The target is an ArsR family transcriptional regulator from Alphaproteobacteria.

Target sequence: METKDAADMLAALSYEARLMIFRYLVRMGPEGACAGDIAKDCEITASTLSHHLNQMRNAGLIERTRQSRSLIYVANFNSMNALIDFLSDECCNGQPELCR

Starting nanobody, numbered sequentially along the chain: ELQLVESGGGLVQAGGSLTVSCAASGRFFSVYDLGWSRQAPGKERELVAGITYKGRTAYADSVKGRFTISRDNAKNTLYLQMNSLKPEDTAMYYCAAASGFKSFETFLDYANYWGQGTQVTVSG

Predicted complex (target, then binder):
């Protein structure tokens, strides 16, 4: 993972509403959720949610797929795991026990 | 989002070798799991080879020892080196990308992006 990509992912997660949306989609797993369910569960208006979802997609945190007439959003689990690994890689001058 | 374009297909004699490539455009190629599938006329699509974003590979039994999947994240490119080709390898070959799945057997169910395919024909 490149540092620029990691920085963009972190910037997208640094807002409370987007962090809530991301955690919700992680809980939904690979099945994901439509925007209506996300808006209801996270208590966010449709217009505000659309803006956040676009920012999160552009940062590589979530994917959008079409299923019939619905748009389904899914967390990018590989992006999440890669970001965690990036933050902990070469931790504490190669002493991973210090970062446990 | 990724857009995937396969190339390098063609006609080759049995016993020969061929490399097919898949060029990706878009961002975050390095975090996708990637795979090659194929579909012969009258047959269902099957996953041939997969490679995770961390570089772990898996193969269908029918191609083990003959095919090698690899990725170059700097060039946003996926490769399939095919050696000792047989007429039964004749198919349309598709590359695919997934953002999260649990196993080789489920890759096709979770693939988010697909290329248009490149034809490989092995003459006997």
């Amino acid at each position: 993972m490149e540092t620029k990509d990691a920085a963009d992912m972190l910037a997208a997660l640094s807002y409370e509403a987007r962090l809530m949306i991301f955690r919700y989609l992680v809980r939904m797993g690979p099945e994901g959720a439509c925007a209506g369910d996300i808006a209801k569960d996270c208590e966010i208006t449709a217009s505000t949610l659309s803006h956040h979802l676009n920012q999160m997609r552009n940062a590589g945190l979530i994917e959008r797929t079409r299923q019939s007439r619905s748009l389904i959003y899914v967390a990018n689990f590989n992006s999440m795991n890669a970001l965690i690994d990036f933050l902990s890689d070469e931790c504490c001058n190669g002493q991973p026990e210090l970062c446990r | 989002e990724l857009q995937l374009v396969e190339s390098g297909g063609g006609l080759v004699q049995a016993g020969g070798s061929l490399t097919v490539s898949c060029a990706a455009s878009g961002r975050f190629f390095s975090v996708y799991d990637l795979g090659w599938s194929r579909q012969a006329p009258g047959k269902e699509r099957e996953l041939v080879a997969g490679i995770t974003y961390k570089g772990r590979t898996a193969y269908a039994d029918s191609v083990k020892g003959r095919f090698t999947i690899s990725r170059d994240n700097a060039k946003n490119t996926l490769y399939l080196q095919m050696n000792s080709l047989k007429p039964e390898d004749t198919a349309m070959y598709y590359c695919a990308a997934a953002s999260g799945f649990k196993s080789f057997e489920t890759f096709l169910d979770y693939a988010n992006y697909w290329g248009q395919g490149t034809q490989v024909t092995v003459s006997g």

All structures and binding changes described here are a model's predictions for each variant, not measurements.

The first variant combines Y53G in CDR2 with S99H in CDR3. In the starting nanobody, Y53 rests against target N78 and A82, while S99 touches target E63 and N76 and forms backbone hydrogen bonds with F77 and N78. Predicted binding is sharply reduced, and the starting design remains the parent. No reliable binding mode emerges, so the loss could reflect the missing tyrosine ring, the added histidine, or both.

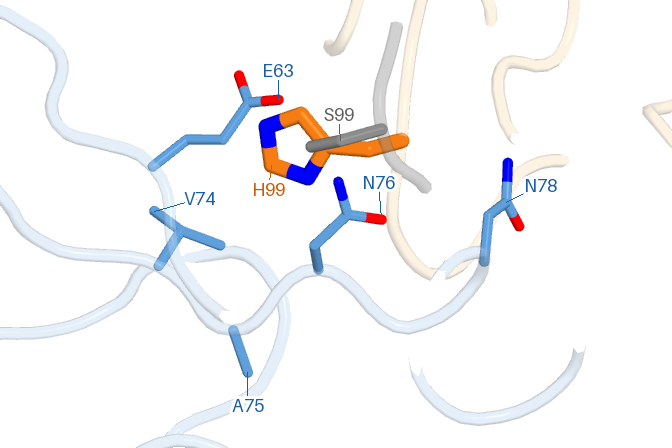
S99H near target E63, N76 and N78, with the old side chain in gray, the new one in orange and target residues in blue. The close-ups each come from a single predicted structure, whose polar contacts are dashed; only those that persist from model to model count as bonds in the text.

N112Q lengthens a CDR3 side chain that only grazes target T65. The substitution is predicted to be tolerated, with no clear gain, and is not kept. Glutamine reaches both E63 and T65 on the target, so added contact alone does not guarantee improvement.

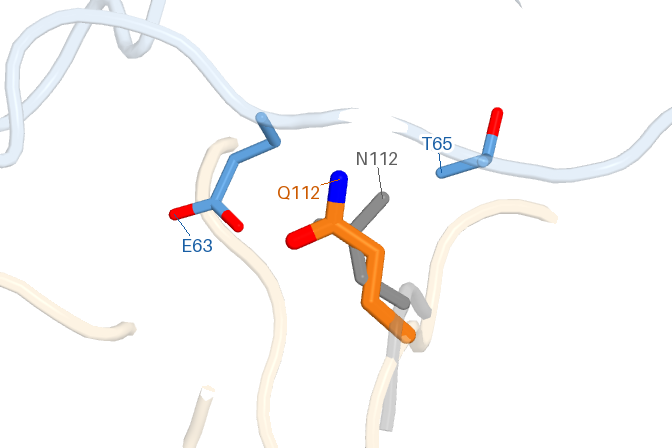
N112Q beside target E63 and T65.

F28H alters a CDR1 phenylalanine that lies against target D5, M9, A59 and G60. This variant underperforms badly in silico, and the model cannot place it with confidence. Histidine is smaller and more polar, which suggests that the patch around target M9 and A59 favors a large hydrophobic ring.

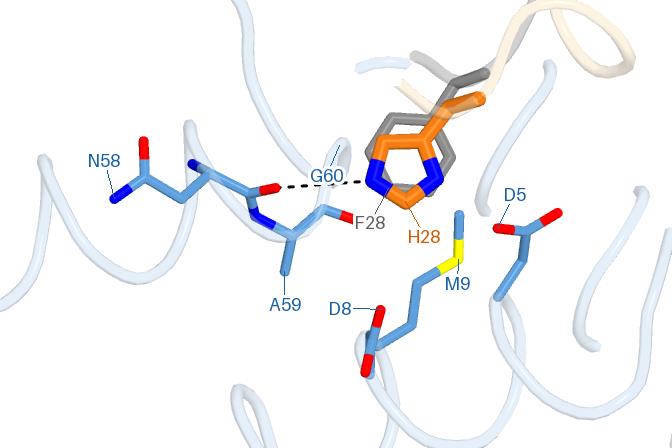
F28H among target D5, M9, A59 and G60.

Y53K puts a flexible, positive side chain in place of the ring that meets target N78 and A82. It is predicted to diminish binding greatly. There is no dependable pose to inspect, but lysine probably cannot supply the flat packing surface of tyrosine.

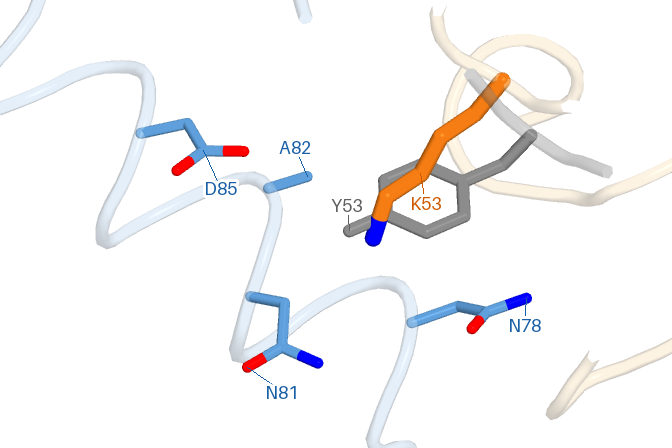
Y53K near target N78, A82 and D85.

The next variant pairs R27L with S99T. In the parent, R27 of CDR1 forms salt bridges with target D5 and D8, close to the like-charged K4, and S99 bonds to the backbone of target F77 and N78. The pair is predicted to be highly damaging and yields no trustworthy complex. Leucine cannot form salt bridges, and branched threonine may disturb the backbone pairing, but their effects cannot be separated.

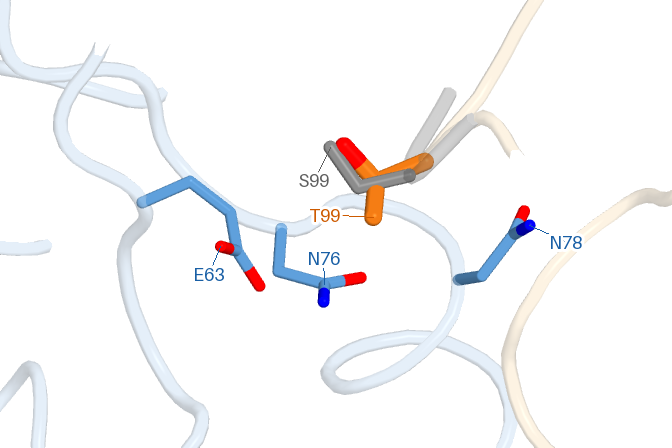
S99T beside target E63, N76 and N78.

R27Q and F28Q place neutral amides where the parent bridges to target D5 and D8 and covers the M9 patch. Predicted binding falls steeply. The binding mode is uncertain, plausibly because a charge and a hydrophobic anchor disappear together.

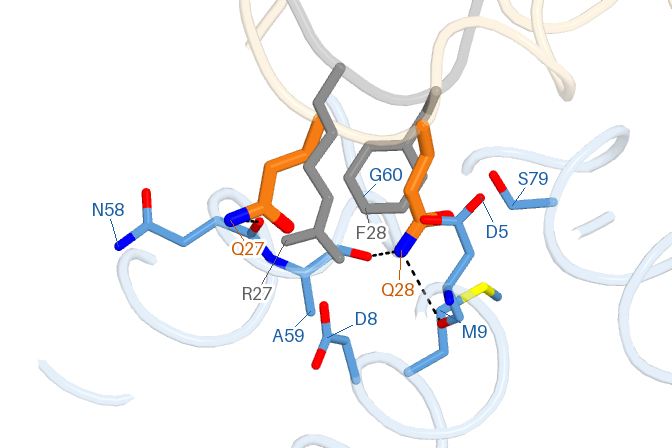
R27Q and F28Q near target D5, D8, M9 and A59.

F28H returns at the target's M9 patch, now with K54R, which changes a CDR2 lysine salt-bridged to target D85. The variant underperforms by a wide margin and has no convincing pose. F28H alone produces a similar loss, so little can be learned about the arginine.

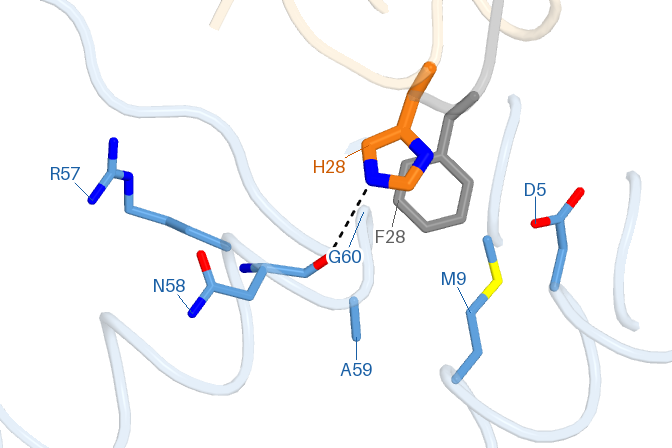
F28H with target D5, M9, A59 and G60.

R27K and D33H replace, respectively, the binder's partner for target D5 and D8 and a CDR1 aspartate hydrogen-bonded to target N78. Together they are predicted to be severely damaging, and the contacts cannot be read reliably. Keeping a positive charge at position 27 is not enough here, perhaps because arginine's shape matters or because histidine fits poorly at 33.

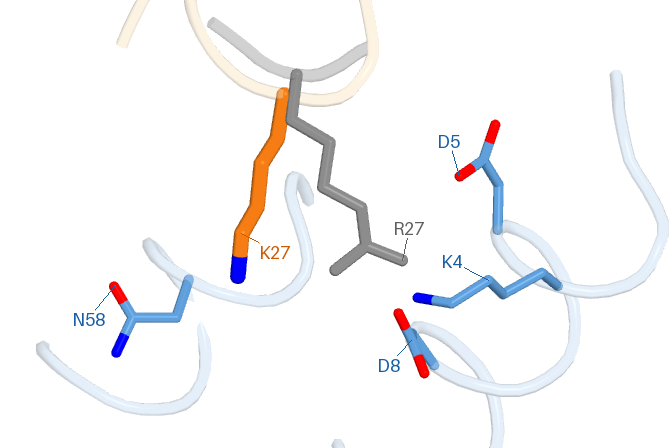
R27K near target K4, D5 and D8.

V31L enlarges a CDR1 residue that touches target N78 and S79 and hydrogen-bonds to N78 through its backbone. The substitution is predicted to boost binding, and this variant becomes the parent. Leucine retains the hydrogen bond and the contact with target S79 but no longer packs against N78. Its shape may fit better, although the contacts do not explain the gain.

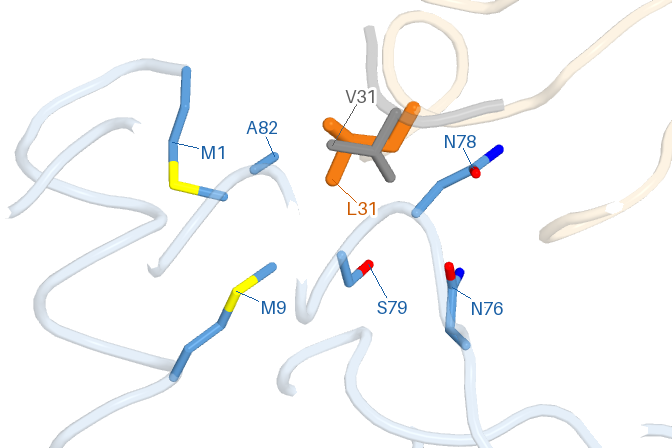
V31L among target M9, N78, S79 and A82.

On this parent, Y32T removes a CDR1 ring that touches and hydrogen-bonds to target E63, while S99L replaces the serine lying along target N76, F77 and N78. Predicted binding is essentially unchanged, and neither substitution is kept. T32 only brushes target N78, whereas L99 meets target E63, V74 and N76 and keeps the backbone bond to F77. Elsewhere, salt bridges to target R57 and D5 disappear, and hydrogen bonds to N58 and T65 form. The gains and losses may simply cancel.

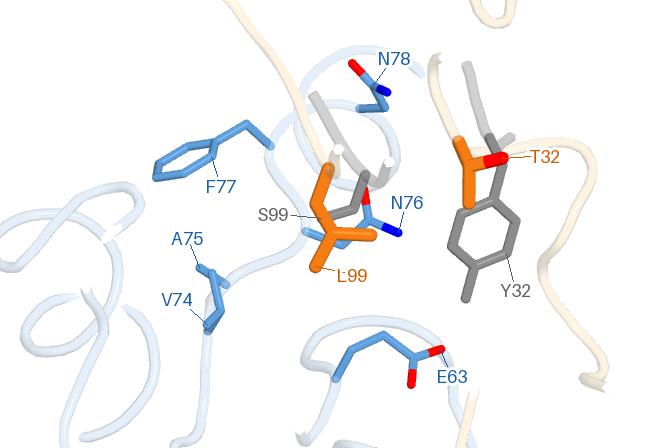
Y32T and S99L near target E63, V74, N76 and N78.

L31I changes the branching of the leucine beside target S79, and N112D makes an acid of the asparagine now resting on target T65. The variant underperforms in silico. I31 keeps the same contacts, while D112 makes only glancing contact with target E63 and T65. Repulsion from E63 is a plausible cause, though isoleucine may also contribute.

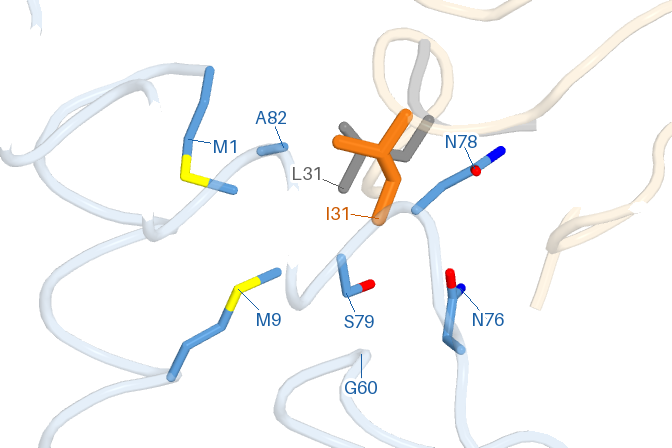
L31I beside target N78 and S79.

A98L enlarges a CDR3 alanine that scarcely reaches target N78, and N112Q again extends the residue on target T65. Predicted binding is improved, and both substitutions join V31L in the parent. L98 remains marginal to the interface, Q112 lies against target E63 and T65, and binder Y110 gains a hydrogen bond to target E31. Since N112Q alone is neutral in the starting design, L98 may help by adjusting the loop, but it is not tested separately.

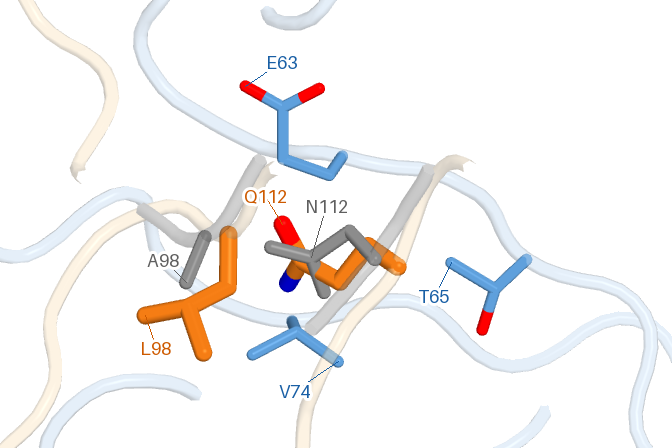
A98L and N112Q with target E63, T65 and V74.

R27Y and L31F introduce rings in place of the arginine paired with target D5 and D8 and the leucine on target S79. The combination is predicted to diminish binding markedly. F31 reaches target M1, M9 and A82, but Y27 finds no stable partner, and binder F28 loses its hold on target D5 and M9. The new packing probably cannot repay the lost salt bridges and the disturbance of F28.

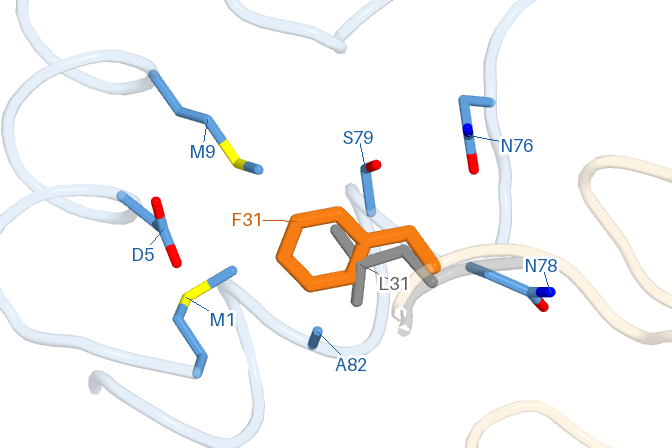
L31F among target M1, M9, N78 and A82.

F28K and Y53H change the rings that sit on the target's M9 patch and N78, respectively. Predicted binding is greatly reduced, with no well-defined complex. The result agrees with the earlier single substitutions at both positions, and a charge on the largely nonpolar patch is likely to be costly.

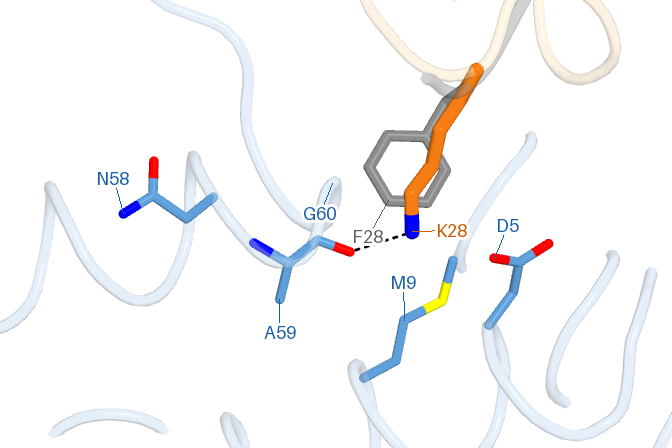
F28K near target D5, M9 and A59.

Y53L makes the side chain on target N78 aliphatic, and G100S replaces a CDR3 glycine that lightly touches the same residue. This pair is predicted to be strongly damaging. L53 still contacts target N78 and S100 meets target F77, although binder Y110 loses its bond to target E31. These modest changes do not readily explain so large a loss, which may involve tyrosine's shape or glycine's backbone freedom.

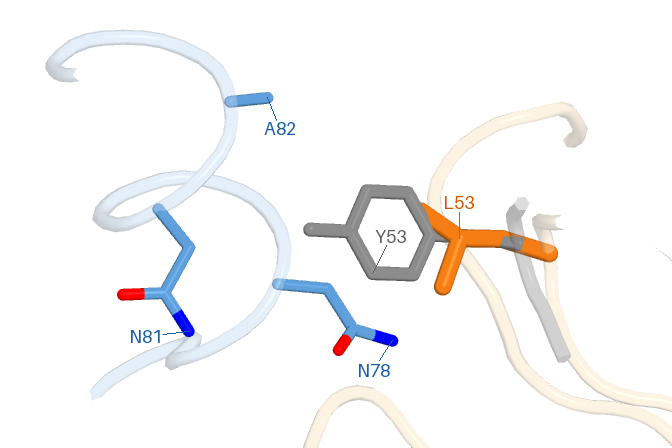
Y53L beside target N78, N81 and A82.

D33S shortens and neutralizes the aspartate that hydrogen-bonds to target N78. The variant underperforms its parent in silico. Serine also bonds to N78, so aspartate's charge or geometry seems to matter beyond the mere presence of that bond.

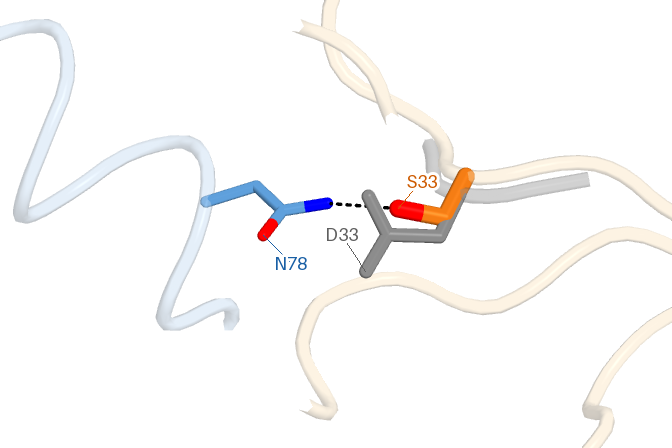
D33S next to target N78.

F28M replaces the ring spanning target D5, M9, A59 and G60, while S99V replaces the serine paired with the backbone of target F77 and N78. A large drop in predicted binding follows. M28 retains only target D5 and M9, and V99 touches target E63 and N76 without the backbone bonds. Either loss could be responsible. Both valine and threonine at 99 appear in poor variants while leucine appears in a tolerated one, hinting that branching near the backbone matters more than size.

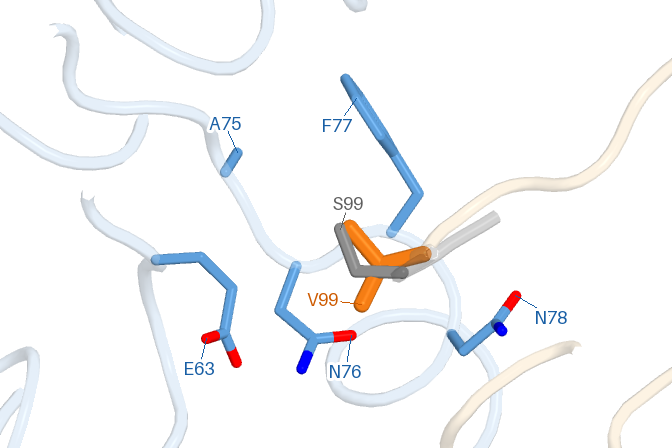
S99V near target E63, N76, F77 and N78.

T52D in CDR2 and K102Y in CDR3 alter residues with no persistent target contact. The pair is predicted to be advantageous, and both substitutions are kept. Neither new side chain engages the target steadily, but binder F101 now settles against target G29, P30 and F77. The benefit is probably indirect, through loop conformation, and cannot be assigned to either substitution alone.

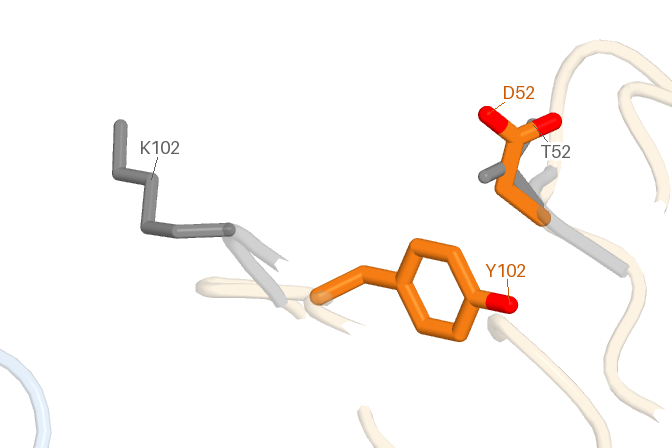
T52D and K102Y, with no target residue near enough to be shown.

The best design carries V31L, T52D, A98L, K102Y and N112Q. It far outperforms the starting nanobody in silico, although its predicted interface is only moderately confident.

Final sequence: ELQLVESGGGLVQAGGSLTVSCAASGRFFSLYDLGWSRQAPGKERELVAGIDYKGRTAYADSVKGRFTISRDNAKNTLYLQMNSLKPEDTAMYYCAALSGFYSFETFLDYAQYWGQGTQVTVSG

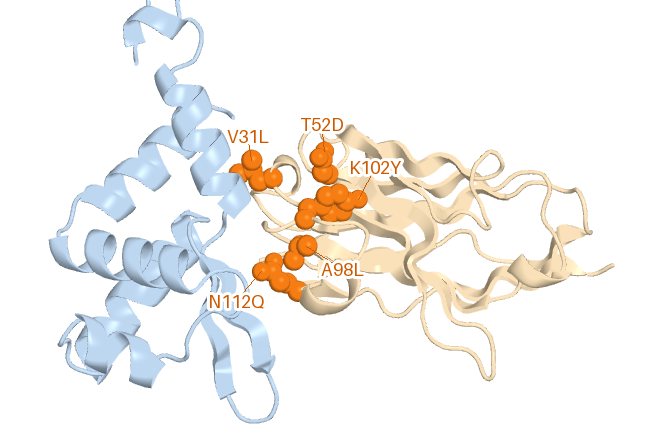
The final complex, with the target in pale blue, the binder in pale orange and side chains that differ from the start as orange spheres.

Against this target, the predictions favor a binder with arginine at 27 facing target D5 and D8, and phenylalanine at 28 covering target M9, A59 and G60. Around target N78 and S79, they favor leucine at 31, aspartate at 33, tyrosine at 53, and a residue at 99, such as serine, that preserves backbone pairing. In the best model, binder Y32, Q112 and Y113 surround target E63, while binder F101 and Y110 cover the target loop around P30, possibly helped by substitutions outside the direct interface. The predictions disfavor polar or charged replacements at 28, lysine at 53 and serine at 33. With less certainty, because the evidence comes from paired substitutions, they also argue against replacing R27, putting a β-branched residue at 99, or placing an acid at 112 beside target E63.